# Nanobody substitutions at a hydrophobic strand surface

A phenylalanine, surrounded by leucines and isoleucines and bordered by polar residues, marked the binding site on the target, a putative small protein. The binder was a nanobody (VHH). Nothing was measured in the laboratory: all structures and binding effects were computational predictions.

Target sequence: MDINRNLSKEPESLFYYQPGDLVILKHAELNSPIMLVQEKVTRQFKQGGKICDMFKGMKCIWFDKNNVLQEAIFSTKDLQLYK

Starting nanobody: DVQLVESGGGLVQAGGSLRVSCAASGRTSSLDIMGWFRQAPGKEREFVAAIFLRGGLAYYADSVKGRFTISRDSAKNTVYLQMNSLKPEDTAVYYCAAVTINGRGSGSRGGFWSYWGQGTQVTVSS

Backbone model:
């Protein structure tokens, strides 16, 4: 792990978006809808007799071009904050 | 749960202005979006405007863009629709609606708009 890939020992809130954040897709910046982060999605699983959480993504909602709400779960590395 | 109450509807002449309000009460901390729909007699309900309660980003149907403005008072959990340059075609019952967190209004089970008000009549005379 180089320094850039392990930049932060910051709280998870800095790595994960928070409910209410406005975000766009990194790979479609000019064509991305502005999306609202609703929640962090996790799945529980058992390992070694303990219940653990596995991060699945950020659930986001947005209005499409027809003003219809859409939702999807995105990986944090596919998102960036909308200013 | 959440209750939505509209107010401010009435009769106005074409070219006039009217402001309708929607007050949210109950478990309002779970709301992400509030908006307005309208329904004229014999027609399907149509989207008018919506606002993200966090960040304030607003969306408008093409038919009202430039004439209507949605806004919010964050301190009061109240959303407003300022309607200017009104036309007889704007005559309808205006409904407040809201989208909540936790996927209850997700597309997997039904519509996103989980809470609805009773509606307020707006009548625009020619």
């Amino acid at each position: 792990m180089d320094i850039n890939r392990n930049l932060s020992k910051e709280p998870e809130s800095l790595f994960y978006y928070q409910p209410g954040d406005l975000v766009i897709l990194k790979h479609a910046e000019l064509n991305s809808p502005i999306m609202l982060v609703q929640e962090k999605v996790t799945r529980q699983f058992k390992q070694g007799g303990k219940i653990c959480d596995m991060f699945k993504g950020m659930k986001c909602i947005w209005f499409d071009k027809n003003n219809v709400l859409q939702e999807a779960i995105f990986s944090t590395k596919d998102l960036q904050l909308y200013k | 749960d959440v209750q939505l109450v509209e107010s401010g509807g009435g009769l106005v002449q074409a070219g006039g202005s009217l402001r309708v309000s929607c007050a949210a009460s109950g478990r309002t901390s779970s709301l992400d979006i509030m908006g307005w729909f309208r329904q004229a007699p014999g027609k399907e309900r149509e989207f008018v405007a919506a606002i993200f309660l966090r960040g304030g980003l607003a969306y408008y149907a093409d038919s009202v863009k430039g004439r209507f403005t949605i806004s919010r008072d964050s301190a009061k959990n109240t959303v407003y629709l300022q309607m200017n340059s009104l036309k007889p075609e704007d005559t309808a019952v205006y409904y407040c609606a809201a989208v909540t967190i936790n996927g209850r209004g997700s597309g997997s089970r039904g519509g996103f708009w989980s809470y609805w008000g009773q509606g307020t009549q707006v009548t625009v005379s020619s």

Residues were numbered sequentially along each chain, not by an antibody scheme. The central phenylalanine, target F63, touched nanobody I33 in CDR1, F47 in the framework, A50, F52 and Y59 in CDR2, and W113 in CDR3. Each step made substitutions in the parent sequence, meaning the best design up to that point, and was compared with it.

## CDR2 and the outskirts of CDR3

Step 1 made R54N/G107L. In CDR2, R54 lay against target P19 and G20, while G107 in CDR3 only grazed target E71. Compared with the parent sequence, the pair was predicted to reduce affinity sharply. No reliable pose emerged, so losing the arginine's reach could not be distinguished from adding bulk at a flexible glycine.

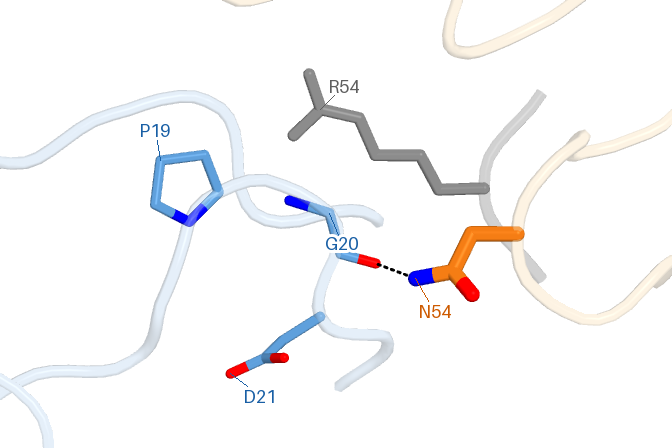
R54N near target P19, G20 and D21, with the old side chain gray, the new one orange and target residues blue. The close-ups each come from a single predicted structure, whose polar contacts are dashed; the discussion ignores those that don't recur across predictions.

Step 2 made F52E/S108G. F52 in CDR2 covered target L22, L36 and F63, and S108 in CDR3 brushed target E71. Were the binder to adopt both, the expected result would be a large loss of binding. The complex could not be modelled with confidence. A carboxylate among hydrophobic side chains was a plausible cause, although S108G may have contributed.

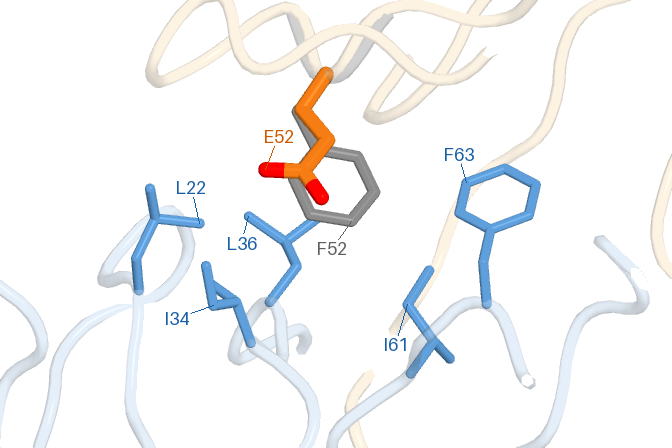
F52E laid onto the earlier pose, with target L22, I34, L36, I61 and F63.

Step 3 made S108E alone, at the serine that just reached target E71. Here the substitution kept predicted binding steady, and it was not retained. E108 formed no lasting target contact, which suggested that this position lay outside the working interface.

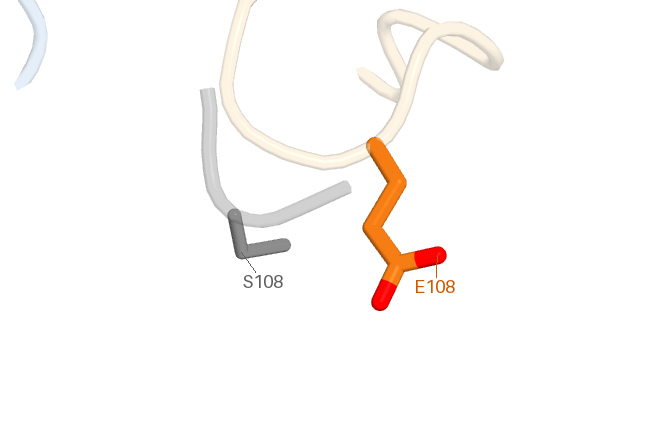
S108E, with the old binder laid onto the new pose and no target residue near enough to draw.

Step 4 made Y59A/S108P, replacing a CDR2 tyrosine that rested on target F63 along with the same peripheral serine. Relative to the parent sequence, this was predicted to reduce affinity greatly. The binder's placement became uncertain. Removing an aromatic partner of F63 may have been costly, but proline could also have distorted CDR3.

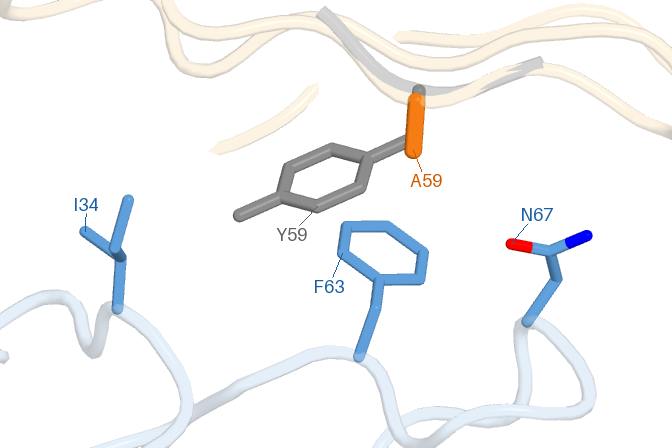
Y59A laid onto the earlier pose, with target I34, F63 and N67.

Step 5 made F52L/I101F. F52 contacted target L22, L36 and F63, whereas I101 in CDR3 scarcely met target Q38. Taking on this pair would, by the prediction, bring a loss of binding. Both positions stayed hydrophobic, and without a dependable pose the cause remained open.

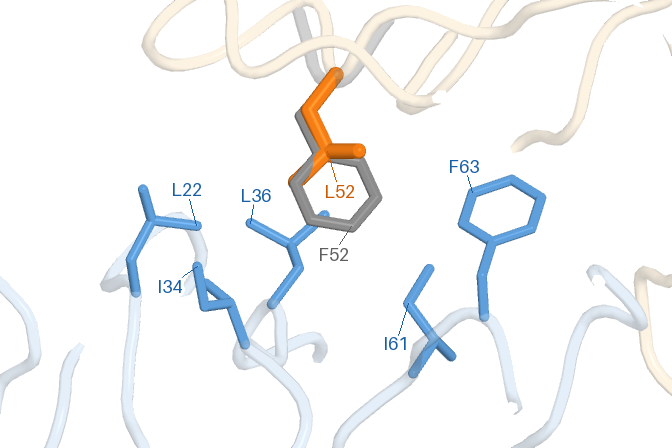
F52L with target L22, I34, L36, I61 and F63.

Step 6 made F52I alone, again replacing the ring over target L22, L36 and F63. Here the substitution raised predicted binding, and it entered the parent sequence. I52 contacted only L22, while nanobody I33 gained contact with target L36. The smaller side chain may have let CDR1 settle differently. Leucine is equally small, so the preceding loss could have reflected either its different branching or I101F.

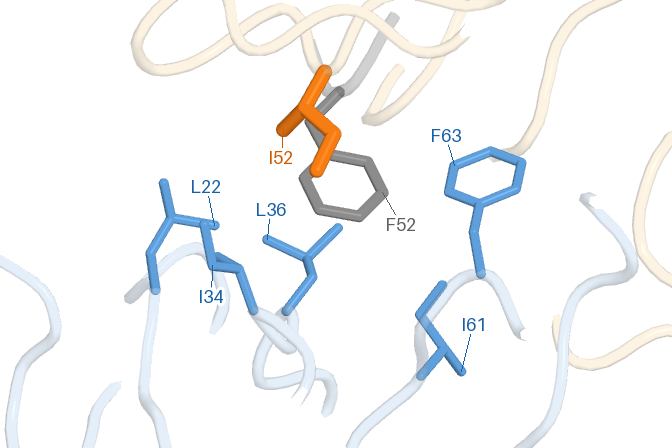
F52I with target L22, I34, L36, I61 and F63.

## CDR3, CDR1 and the aliphatic patch

Step 7 made F112I in CDR3, where the ring spanned target I61, L69, Q70 and E71. Against the parent sequence, it was predicted to reduce affinity. I112 kept L69, Q70 and E71 but lost I61. Hydrogen bonds from nanobody R54 to the target G20 backbone and from the nanobody Y60 backbone to target N67 also disappeared, suggesting a shift across the interface.

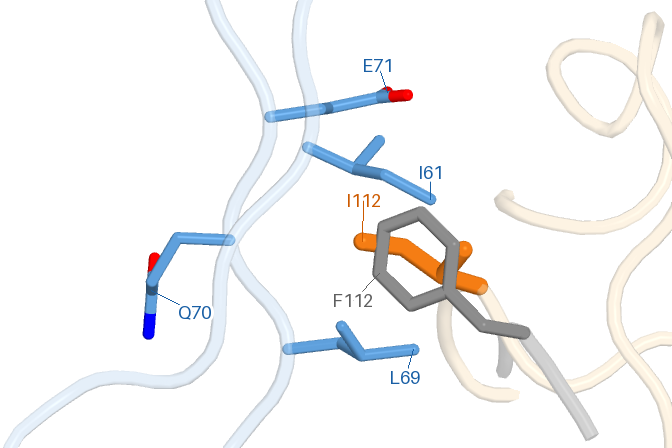
F112I with target I61, L69, Q70 and E71.

Step 8 made R54N/F112Q. R54 touched target G20 and hydrogen-bonded to its backbone, and F112 covered target I61 and L69 through E71. Were the binder to carry both substitutions, the computed result would be a severe loss of binding. No trustworthy pose was found. Asparagine may have been too short, or glutamine too polar for the aliphatic surface.

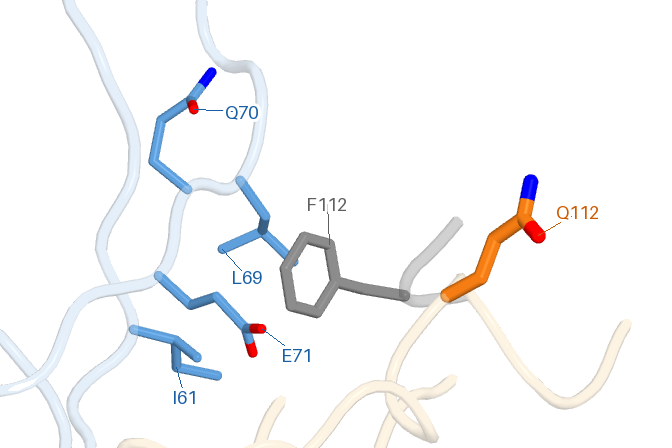
F112Q laid onto the earlier pose, with target I61, L69, Q70 and E71.

Step 9 made T100N/R104K in CDR3. The T100 backbone hydrogen-bonded to target Q38, and R104 skimmed target K59. Here the pair lowered predicted binding steeply and left the pose unresolved. The earlier contacts did not explain so large an effect from such mild substitutions; a changed loop conformation was one possibility.

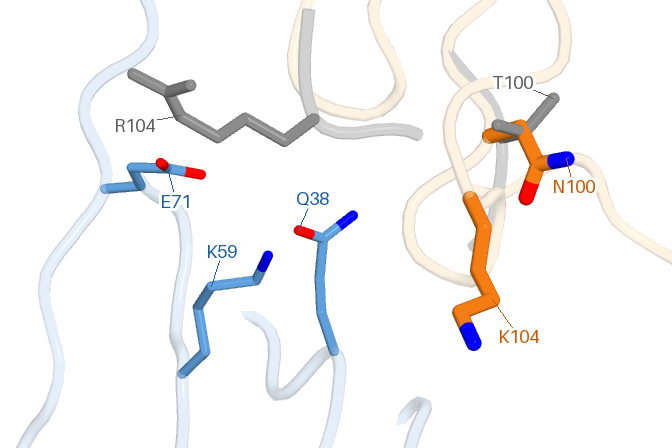
T100N/R104K laid onto the earlier pose, with target Q38, K59 and E71.

Step 10 made D32A/F112I. D32 in CDR1 sat against target L36, and F112 still spanned target I61, L69, Q70 and E71. Compared with the parent sequence, the pair was predicted to enhance affinity, and both were carried forward. A32 and I112 kept those contacts. Nanobody I101 gained target P19, while I33 left target L36 and R54 stopped packing against target G20. Since F112I alone had been unfavorable in the same parent, D32A made the difference in this pairing, perhaps by removing a charge beside a leucine. It was never tested alone.

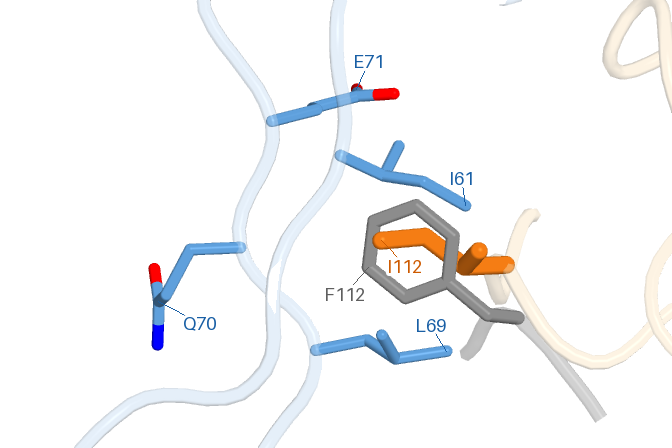
F112I with target I61, L69, Q70 and E71.

Step 11 made A32S, at the alanine touching target L36. With serine there, the expected result would be essentially no change in binding, and the parent kept alanine. S32 only grazed L36, but nanobody I33 regained that contact, possibly compensating.

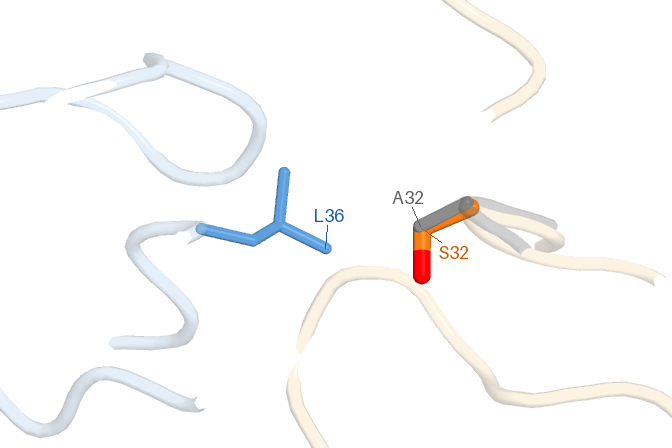
A32S with target L36.

Step 12 made I52H, at the CDR2 residue resting on target L22. Here the substitution held modelled binding about level and was not adopted. H52 barely reached L22, and nanobody I33 lost target L69. Extensive hydrophobic contact from position 52 therefore seemed unnecessary, consistent with the earlier gain from removing phenylalanine.

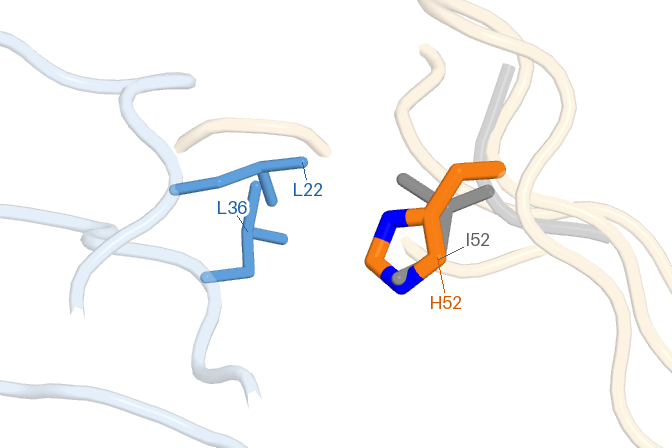
I52H with target L22 and L36.

Step 13 made I112P, where isoleucine met target I61, L69, Q70 and E71. It was predicted to preserve the affinity of the parent sequence, which stayed unchanged. P112 contacted only L69, and nanobody I33 lost its own contact with that leucine. The thinner packing did not explain the tolerance, although a stiffer loop might have offset it.

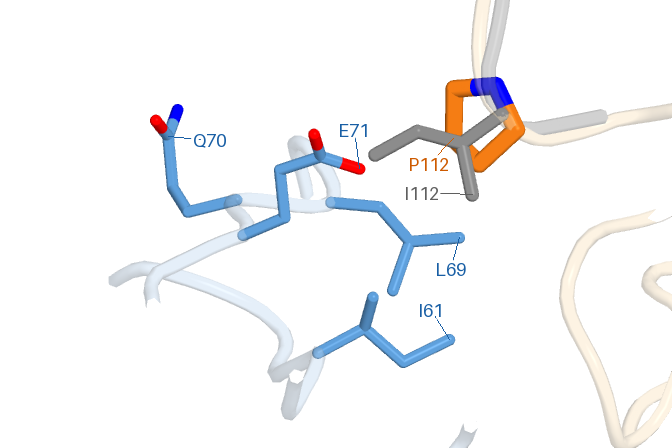
I112P with target I61, L69, Q70 and E71.

## The Q38 edge and the F63 centre

Step 14 made G103P, at a CDR3 glycine that lightly touched target Q38. Were the binder to take on this proline, the predicted result would be an improvement in binding, and it joined the parent sequence. P103 lay against target Q38 and E39. Neighbouring N102 gained contact with target P19 and a backbone-to-backbone hydrogen bond with Q38, while nanobody I33 reached target I61. Proline restricts backbone motion, and it probably held the loop in a shape suited to this strand.

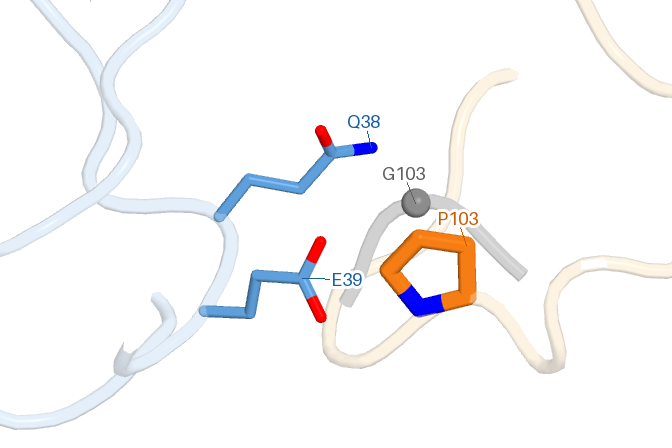
G103P with target Q38 and E39.

Step 15 made A50L in CDR2, where the alanine methyl met target F63. Here the substitution lowered computed binding drastically, and no convincing pose remained. Leucine was probably too large for a space already enclosed by F63 and the nanobody residues around it.

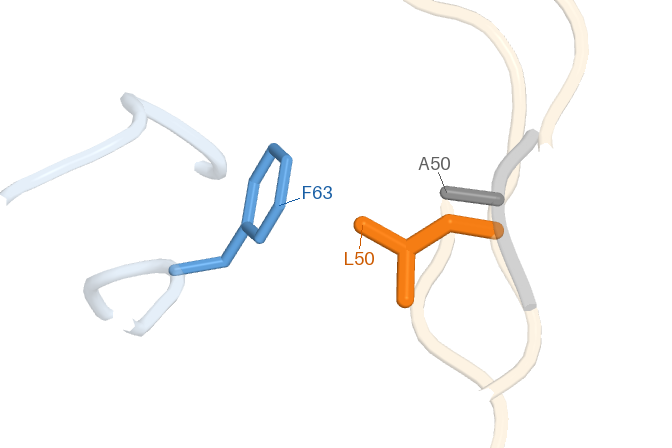
A50L with target F63.

Step 16 made N102L. The asparagine touched target P19 and paired its backbone with that of target Q38. Relative to the parent sequence, leucine was predicted to reduce affinity. L102 retained a backbone hydrogen bond to Q38 but lost P19, and nanobody P103 left Q38. Nanobody I33 traded target I61 for L36, while R104 formed a salt bridge with target E71 but approached the like charge of target K59. The loop had apparently rearranged, at a cost the salt bridge did not repay.

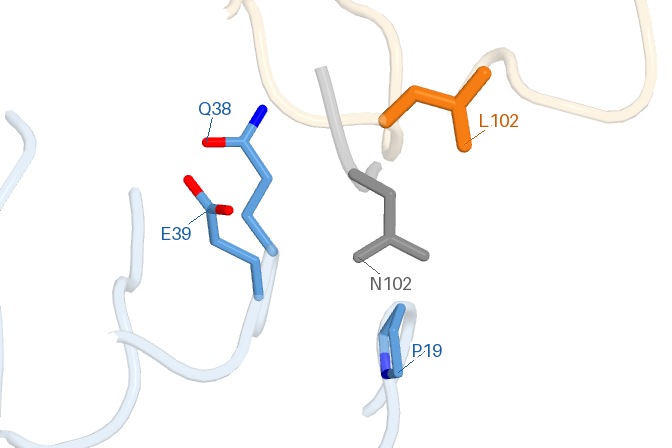
N102L with target P19, Q38 and E39.

## The CDR loops around L69

Step 17 made N102R/W113V in CDR3. N102 engaged target P19 and Q38, and W113 covered target F63 and L69. Adopting both would be expected to bring a loss of binding. R102 preserved the P19 contact and the backbone pairing, whereas V113 lost F63 and only brushed L69. Nanobody I33 exchanged target L69 for L36, and V99 reached target I61. These changes pointed toward the missing indole ring, although neither substitution was isolated.

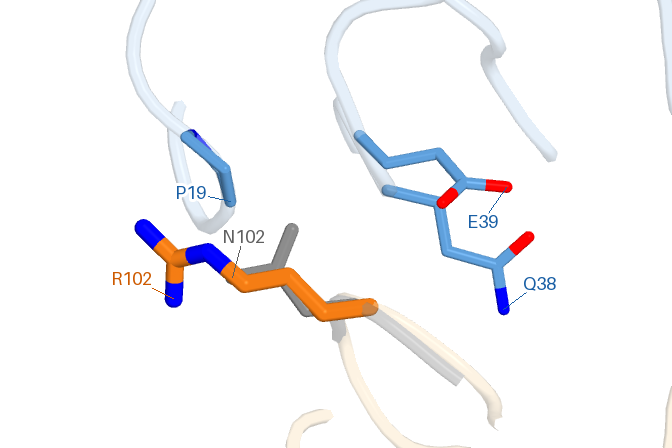
N102R with target P19, Q38 and E39.

Step 18 made N102M/I112K, replacing the asparagine at target P19 and Q38 and the isoleucine over target I61 and L69 through E71. Here the pair lowered predicted binding. Neither new residue held a stable target contact, so lysine found no lasting partner in E71. Nanobody I33 gave up target I61 and L69 for L36, P103 lost target E39, and I101 gained target Q38. Both stretches of CDR3 seemed to have loosened, and either substitution could have been responsible.

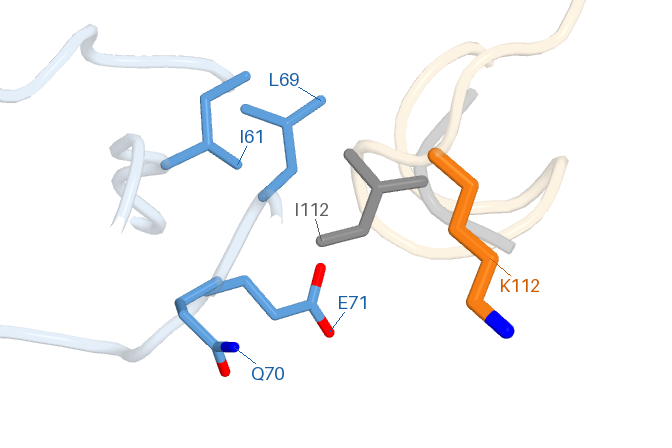
I112K with target I61, L69, Q70 and E71.

Step 19 made I33M/I112T. I33 in CDR1 nestled among target I61, F63 and L69, and I112 met target I61, L69, Q70 and E71. Compared with the parent sequence, the pair was predicted to reduce affinity. M33 kept F63 and L69 but lost I61, and T112 had no persistent target contact. Poorer coverage of I61 and its surroundings may have contributed, though the two effects could not be separated.

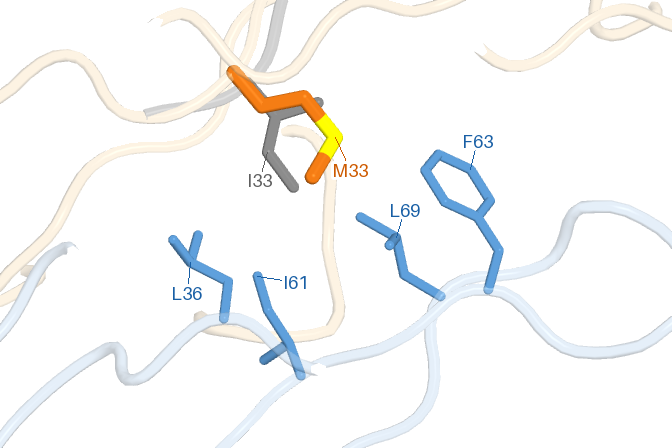
I33M with target L36, I61, F63 and L69.

## The interface as a whole

The best design came from step 14 and carried D32A/F52I/G103P/F112I. It was predicted to bind far better than the starting nanobody, and its interface was modelled with confidence.

Final nanobody: DVQLVESGGGLVQAGGSLRVSCAASGRTSSLAIMGWFRQAPGKEREFVAAIILRGGLAYYADSVKGRFTISRDSAKNTVYLQMNSLKPEDTAVYYCAAVTINPRGSGSRGGIWSYWGQGTQVTVSS

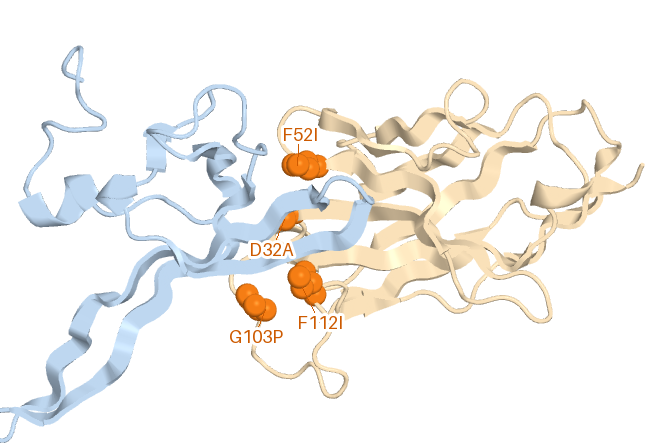
The final complex, with the target pale blue, the binder pale orange and side chains that differ from the start as orange spheres.

The predictions favored a closely fitted hydrophobic cover over target F63, I61 and L69. Nanobody I33 supplied a branched aliphatic side chain, F47, Y59 and W113 supplied aromatic rings, and position 50 did far better with alanine than with leucine. Support for I33, Y59 and W113 came only from paired substitutions, and F47 was never varied. Beside target L36 and L22, the models favored a small uncharged residue at 32 and isoleucine at 52, with histidine tolerated. Position 112 suited nonpolar side chains, although isoleucine succeeded phenylalanine only together with D32A.

At the rim, the predictions favored N102 and P103 along target P19, Q38 and E39. Backbone hydrogen bonds tied nanobody T100 and N102 to target Q38 and nanobody Y60 to target N67, while nanobody R54 bonded to the target G20 backbone and formed a salt bridge with target D21.

The clearest things to avoid were added bulk at 50 and leucine at 102. Paired substitutions also cautioned against an acid at 52, polar or charged residues at 112, removal of the rings at 59 and 113, asparagine at 54, and even the mild T100N/R104K. Overall, predicted binding appeared to depend more on fit and loop shape than on larger hydrophobic side chains.